Scientist: The target is phosphotransferase system cellobiose-specific component IIA, from Halobacteroidaceae.

Target sequence: MSQQVNLNKVAFNITLHGGNAKDLAHDALKAAKEGNNERAENLLEEAREEFNKGHEVQSQAMKQDDKEDKVYTNMLLAHAMDHLMAAKSEMVLIEELIELHQKVEG

Starting binder: MSEEKKILFEALDREIEFIKKLMEKVKKKDDEGSKRALEDLEFLLENLEDLKKFVKYVPDSDPEFLKVISNNLKRIAQNVRVIAASQ

In silico complex, binder last:
Amino acid sequence: MSQQVNLNKVAFNITLHGGNAKDLAHDALKAAKEGNNERAENLLEEAREEFNKGHEVQSQAMKQDDKEDKVYTNMLLAHAMDHLMAAKSEMVLIEELIELHQKVEG
Amino acid sequence: MSEEKKILFEALDREIEFIKKLMEKVKKKDDEGSKRALEDLEFLLENLEDLKKFVKYVPDSDPEFLKVISNNLKRIAQNVRVIAASQ
């Protein structure tokens, strides 16, 4: 199995976990707006778990790269990394929105 | 090394210094909210260091790849400032 095929699979997994984390965070916001704060917190925890899976896949890929440094010439991986960063940004903002909503309702 | 790469390295180094200073301020708070912010900043710092390696190994004649790296840097800078504003 070639190095290039493995990196494409890695990039896909990072993107998938990032997308899942983002979707769960948006579900948490919806639950909070409906007044279900317990469900909102559970969904945020699930979002964090999904994000951490994406981060772990990325970290292992960057750590496992040997002297060939083929990871750092793969543009799909660079895009996947950006996607995971975007998911983190949305999660941080969503957590702030949930906190604000709770203060307004409380 | 191309001028474009040189500009990217300098921008990356400036952002690394900014995030490290922010991390020091966040560490002083030592509460639950700052623990999550610190974790997020550590993730973003990791990505900045990885982007420097991308710049190092990308061929000088690949402007599309360098643009992807530049866009990644811009997103990291935004994330850092969102986190800073949340503190």

All structures and binding outcomes here are computed, not measured.

The first mutant combines F43L, F65I, V68L and R75E. Binder F43 lies against target F51, H55, L84, M85 and K88, F65 and V68 share target M75 and A78, and R75 pairs with target D82. Does affinity go up or down?

Colleague: Down, by prediction. Each position loses contacts, and E75 cannot form a salt bridge with the acidic D82. The substitutions come together, so none can be blamed alone.

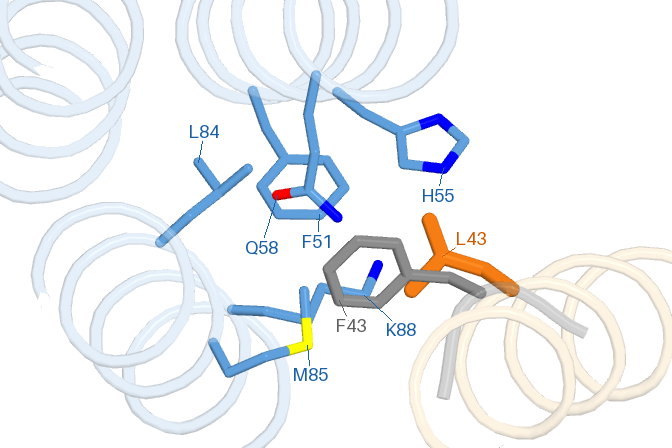
F43L near target F51, H55 and M85, with the old side chain gray, the new orange and target residues blue. Each close-up shows one of several predicted models, with close polar atoms joined by dashes; the text follows the consensus of the predictions, so the two can differ.

Scientist: Binder D50, on helix 2, touches target M62 and hydrogen-bonds to Y72. What is expected of D50G?

Colleague: Likely comparable to the template, our best design so far, which stays. Glycine only grazes Y72, suggesting that the aspartate's contacts are dispensable.

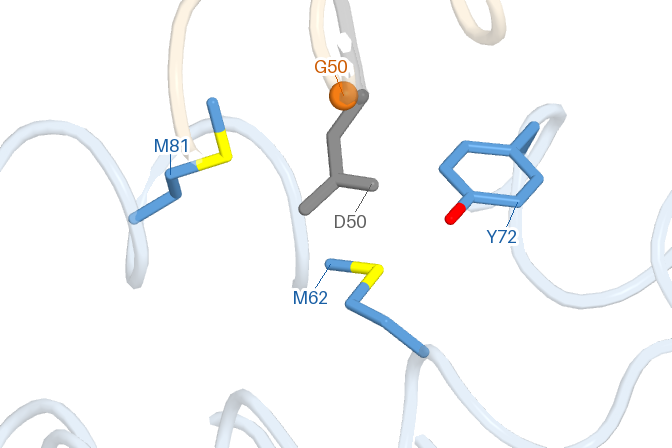
D50G with target M62, Y72 and M81.

Scientist: Binder E46 hydrogen-bonds to target H55. How does E46I affect recognition?

Colleague: Predicted recognition suffers. Isoleucine rests against H55 but cannot hydrogen-bond to it, so this spot probably prefers a polar partner.

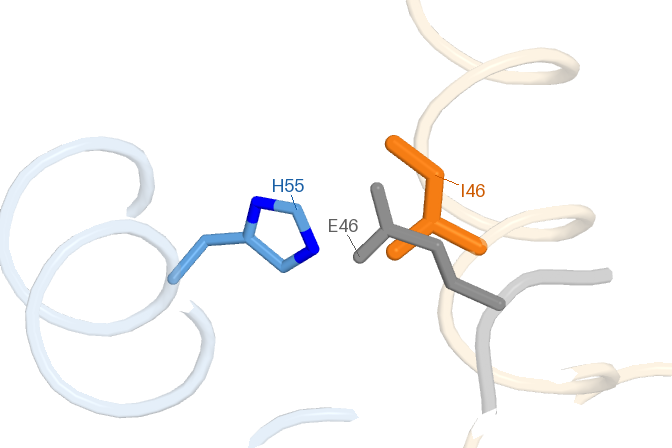
E46I beside target H55.

Scientist: On helix 3, binder R75 bridges to target D82 and lies along M85 and A86. Will binding be less tight after R75M alone?

Colleague: Yes, far less tight in the model. Methionine keeps M85 and A86, but the salt bridge goes, as does binder N79's hydrogen bond to target S89. Nonpolar contact apparently cannot replace the charge.

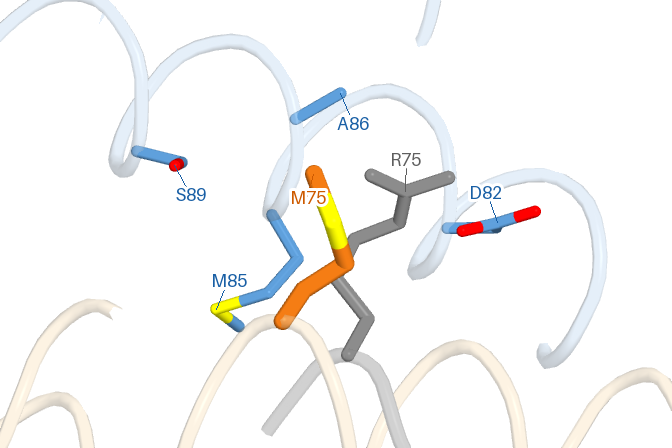
R75M with target D82, M85, A86 and S89.

Scientist: Binder Y57 leans on target D69 and Y72. Which way does Y57I push affinity?

Colleague: Computed affinity falls. Isoleucine meets target K70 and N74 instead, and binder K53 and F54 also lose Y72. The aromatic ring may help organise that patch.

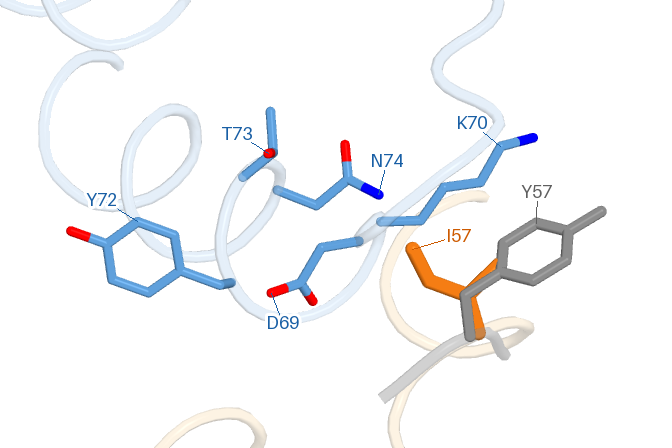
Y57I among target D69, K70, Y72 and N74.

Scientist: What is the outlook for F43R, L51A, K53R and V68I? The original residues touch the target's F51 patch, M81, Y72 and H79, respectively.

Colleague: Likely much impaired. The mutant cannot be placed reliably, so contacts offer no explanation. Putting a charge in a largely hydrophobic patch is one possible cause.

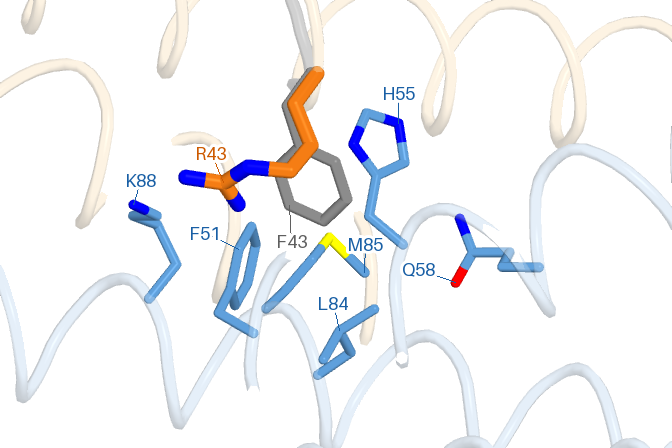
F43R laid onto the earlier design's pose, near target F51, L84 and M85.

Scientist: And recognition with F43L, D50K, L51Y and Y57V? These helix 2 positions span the target from F51 to M62, M81 and Y72.

Colleague: It is predicted to suffer badly. Again the placement is too uncertain to read contacts or single out a substitution.

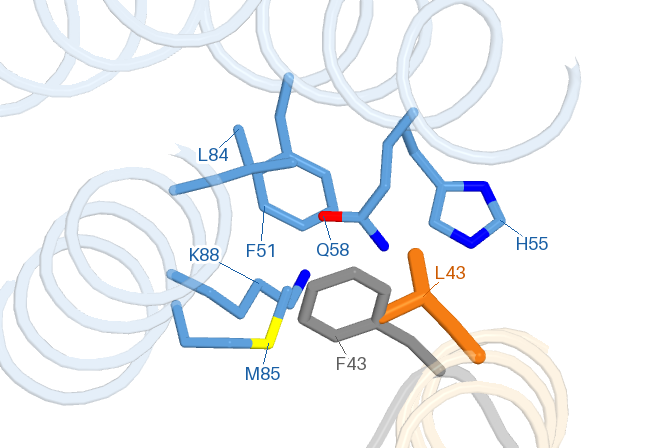
F43L with target F51, H55, L84 and M85.

Scientist: Binder G33, on helix 2, has no lasting target contact. Does G33K loosen binding?

Colleague: No, modelled binding tightens. Lysine forms salt bridges with target E96 and E99, probably exploiting acidic groups that glycine could not reach. This mutant becomes the template.

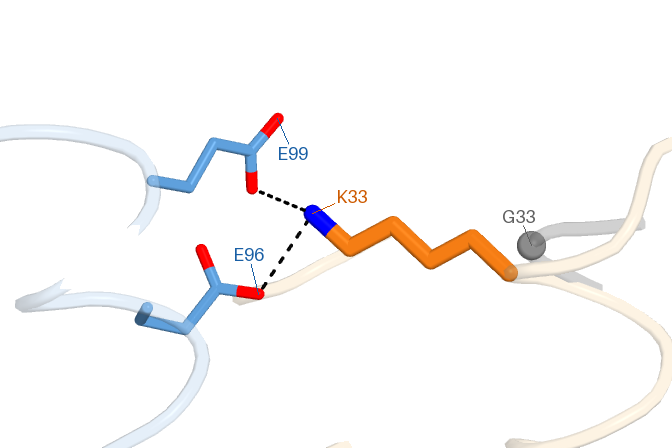
G33K facing target E96 and E99.

Scientist: Binder E64, on helix 3, just brushes target M75. Does E64K raise or lower affinity?

Colleague: Neither, the prediction suggests, so the template stays. Lysine also only brushes M75, and a few contacts lost elsewhere seem to matter little.

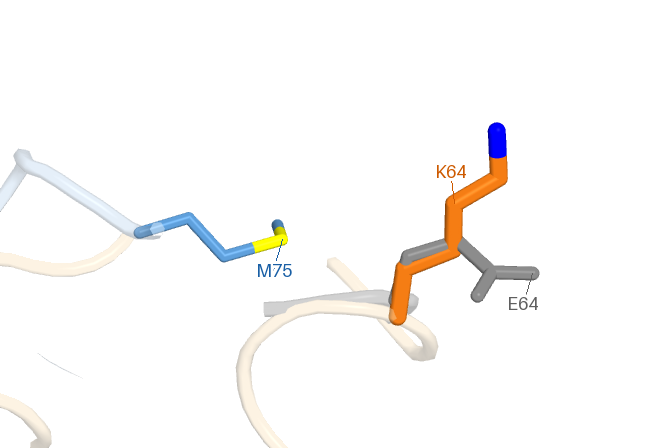
E64K beside target M75.

Scientist: With K33 in place, binder R75 still pairs with target D82. What is expected of R75M now?

Colleague: Likely far weaker than the template. Methionine touches D82, M85 and A86 but makes no salt bridge, so filling the space appears insufficient.

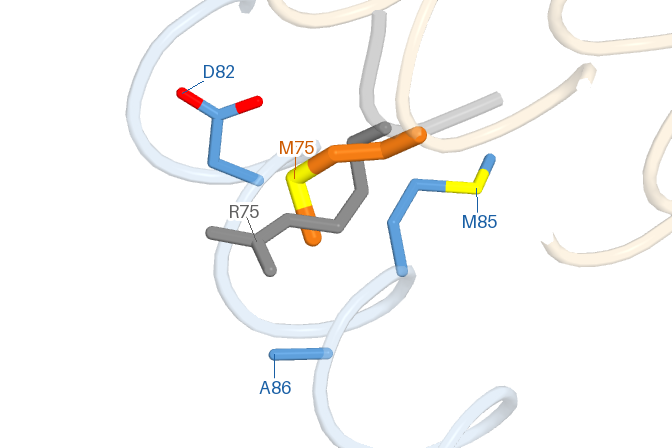
R75M against target D82, M85 and A86.

Scientist: Consider F43L, L44F, N47I and E64W. Binder F43, L44 and N47 share target M85, N47 hydrogen-bonds to Q58, and E64 skims M75. How does recognition fare?

Colleague: Much worse, as computed. F44 adds target K88 and W64 settles on M75, but L43 loses L84 and M85, and I47 loses the Q58 bond. Those losses may outweigh the gains.

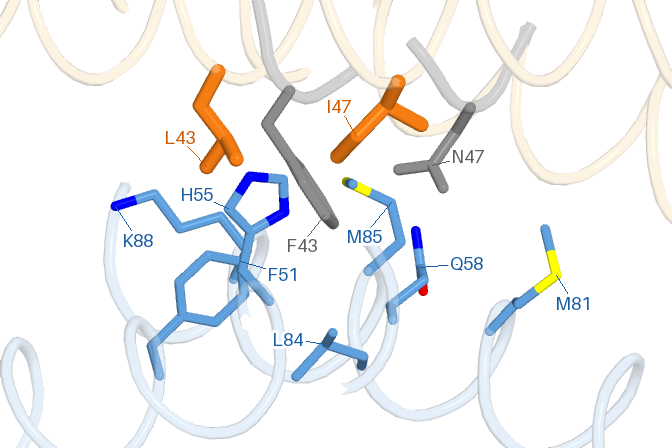
F43L and N47I around target F51, Q58, L84 and M85.

Scientist: Is the target held less tightly with L44F, L51I, I76V and N79R? Binder L44 and I76 touch target M85, L51 grazes M81, and N79 hydrogen-bonds to the backbone of M85 and S89.

Colleague: Yes, much less, by prediction. F44 and R79 both reach target V92, but the M85 backbone bond goes, and binder F65 loses target T73 and N74. The bulkier residues may shift the fit.

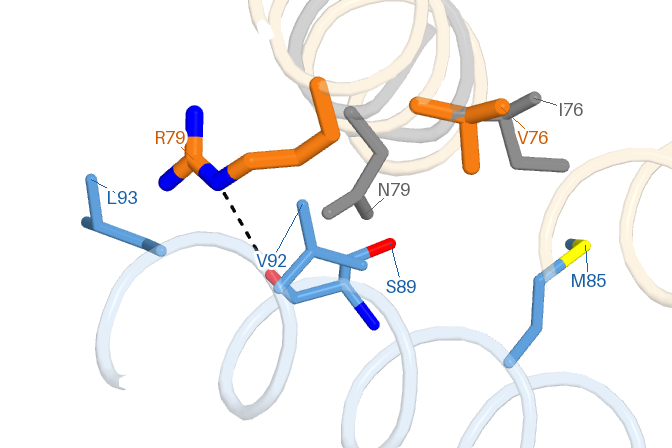
N79R and I76V near target M85, S89 and V92, with the old binder laid onto the new pose.

Scientist: Binder S86, at the end of helix 3, touches target E96. Does S86R move affinity up or down?

Colleague: Up, in the model. Arginine forms salt bridges with target E95, E96 and E99, and its long, positive side chain plausibly suits this acidic cluster. It joins K33 in the template.

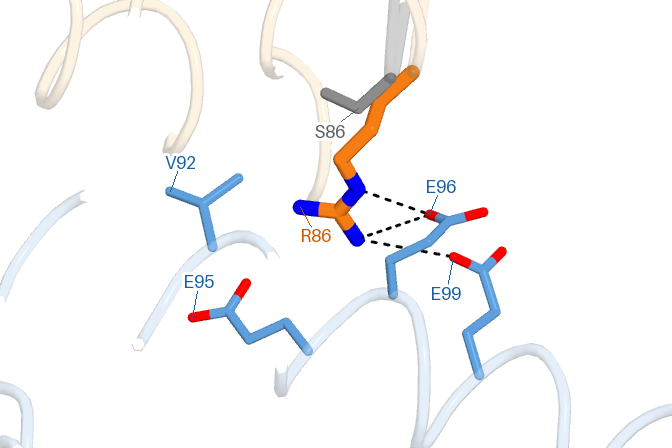
S86R with target E95, E96 and E99.

Scientist: What is the forecast for F43Y, L51I, F54M and V82L? Binder F43 sits in the target's F51 patch, L51 skims M81, F54 covers M62, V71, Y72, A78 and M81, and V82 meets L93.

Colleague: Likely improved, and all four carry forward. Y43 keeps the ring's contacts, adds K88 and hydrogen-bonds to the M85 backbone. L82 adds S89 and V92, I51 changes little, and M54 gives up M62 and V71. Y43 and L82 are plausible contributors, but neither is tested alone.

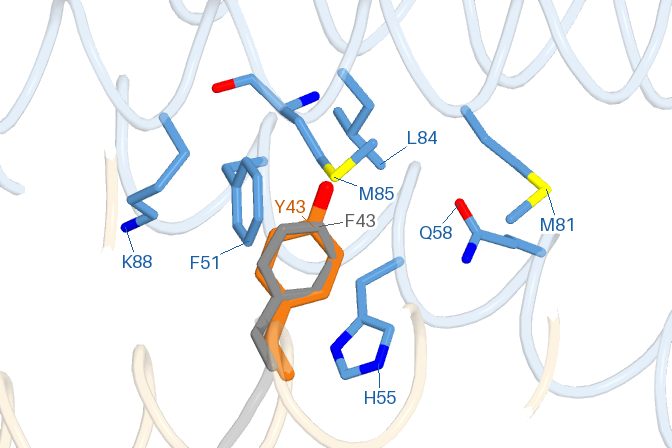
F43Y among target F51, H55, L84, M85 and K88.

Scientist: How is recognition affected by D40E, E46N, Y57F and R75Q? Binder D40 pairs with target K88, E46 bonds to H55 and S59, Y57 touches D69 and Y72, and R75 pairs with D82.

Colleague: It drops sharply in the prediction. E40 keeps its salt bridge and F57 its neighbours, but N46 disengages, Q75 loses D82, and binder Y43 loses its backbone bond. That fits the earlier single substitutions at 46 and 75.

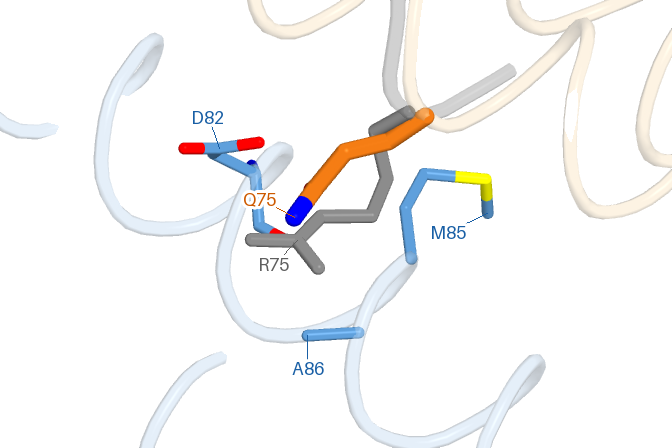
R75Q near target D82, M85 and A86.

Scientist: Will D50Y, Y57R, E64V and N72D weaken the hold? Binder D50 touches target M62, Y57 touches D69 and Y72, E64 touches M75, and N72 bonds to the A78 backbone.

Colleague: Yes, it is expected to weaken. Y50 hydrogen-bonds to target D65 and R57 pairs with D69, but contacts with target Y72 are lost. Binder D72 also gives up the backbone bond and sits near target D82, where repulsion may contribute.

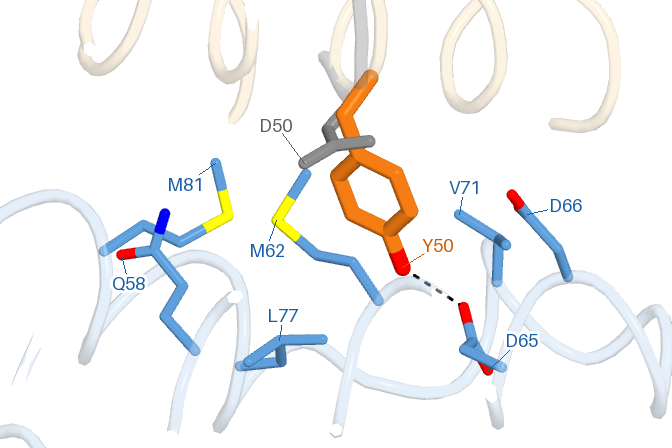
D50Y with target M62, D65, L77 and M81.

Scientist: Binder E64 rests on target M75. Does E64R shift affinity either way?

Colleague: Predicted affinity is about the same, and the template stays. Arginine only skims M75, so charge here seems unimportant, as with lysine.

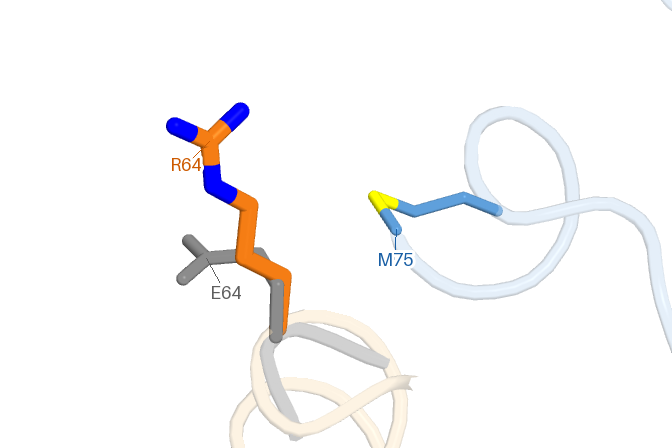
E64R beside target M75.

Scientist: Which design is best overall?

Colleague: The one carrying G33K, F43Y, L51I, F54M, V82L and S86R. It is predicted to bind far better than the start, with a confidently modelled interface.

Final binder: MSEEKKILFEALDREIEFIKKLMEKVKKKDDEKSKRALEDLEYLLENLEDIKKMVKYVPDSDPEFLKVISNNLKRIAQNVRLIAARQ

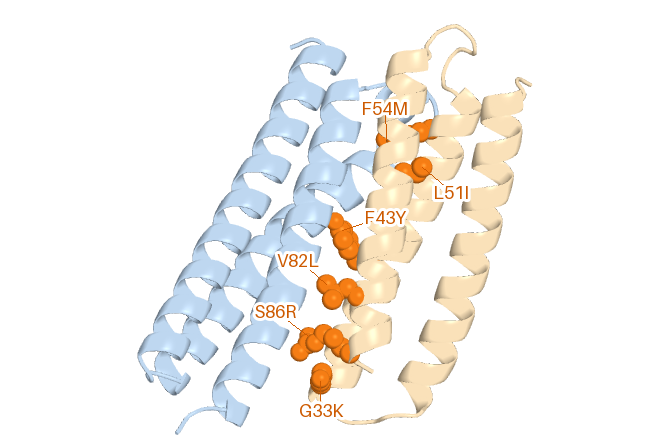
The final complex, with the target pale blue, the binder pale orange and side chains that differ from the start as orange spheres.

Scientist: So what does this target want from a binder?

Colleague: The predictions favor long, positive side chains at binder 33 and 86, facing the target's acidic E95, E96 and E99, and arginine at 75 for target D82. They also favor a hydrogen-bonding glutamate at 46 for target H55 and an aromatic ring at 57 beside target Y72.

Evidence from combined substitutions is less certain. It points to an aromatic residue at binder 43 for the patch around target F51 and M85, hydrophobic residues at 54, 65, 68 and 82, and hydrogen-bonding asparagines at 47, 72 and 79. Binder 50 tolerates glycine, and 64 tolerates either charge.

The predictions argue against removing the positive charge at binder 75, trading hydrogen bonds for nonpolar contact and, more tentatively, placing an acid near target D82.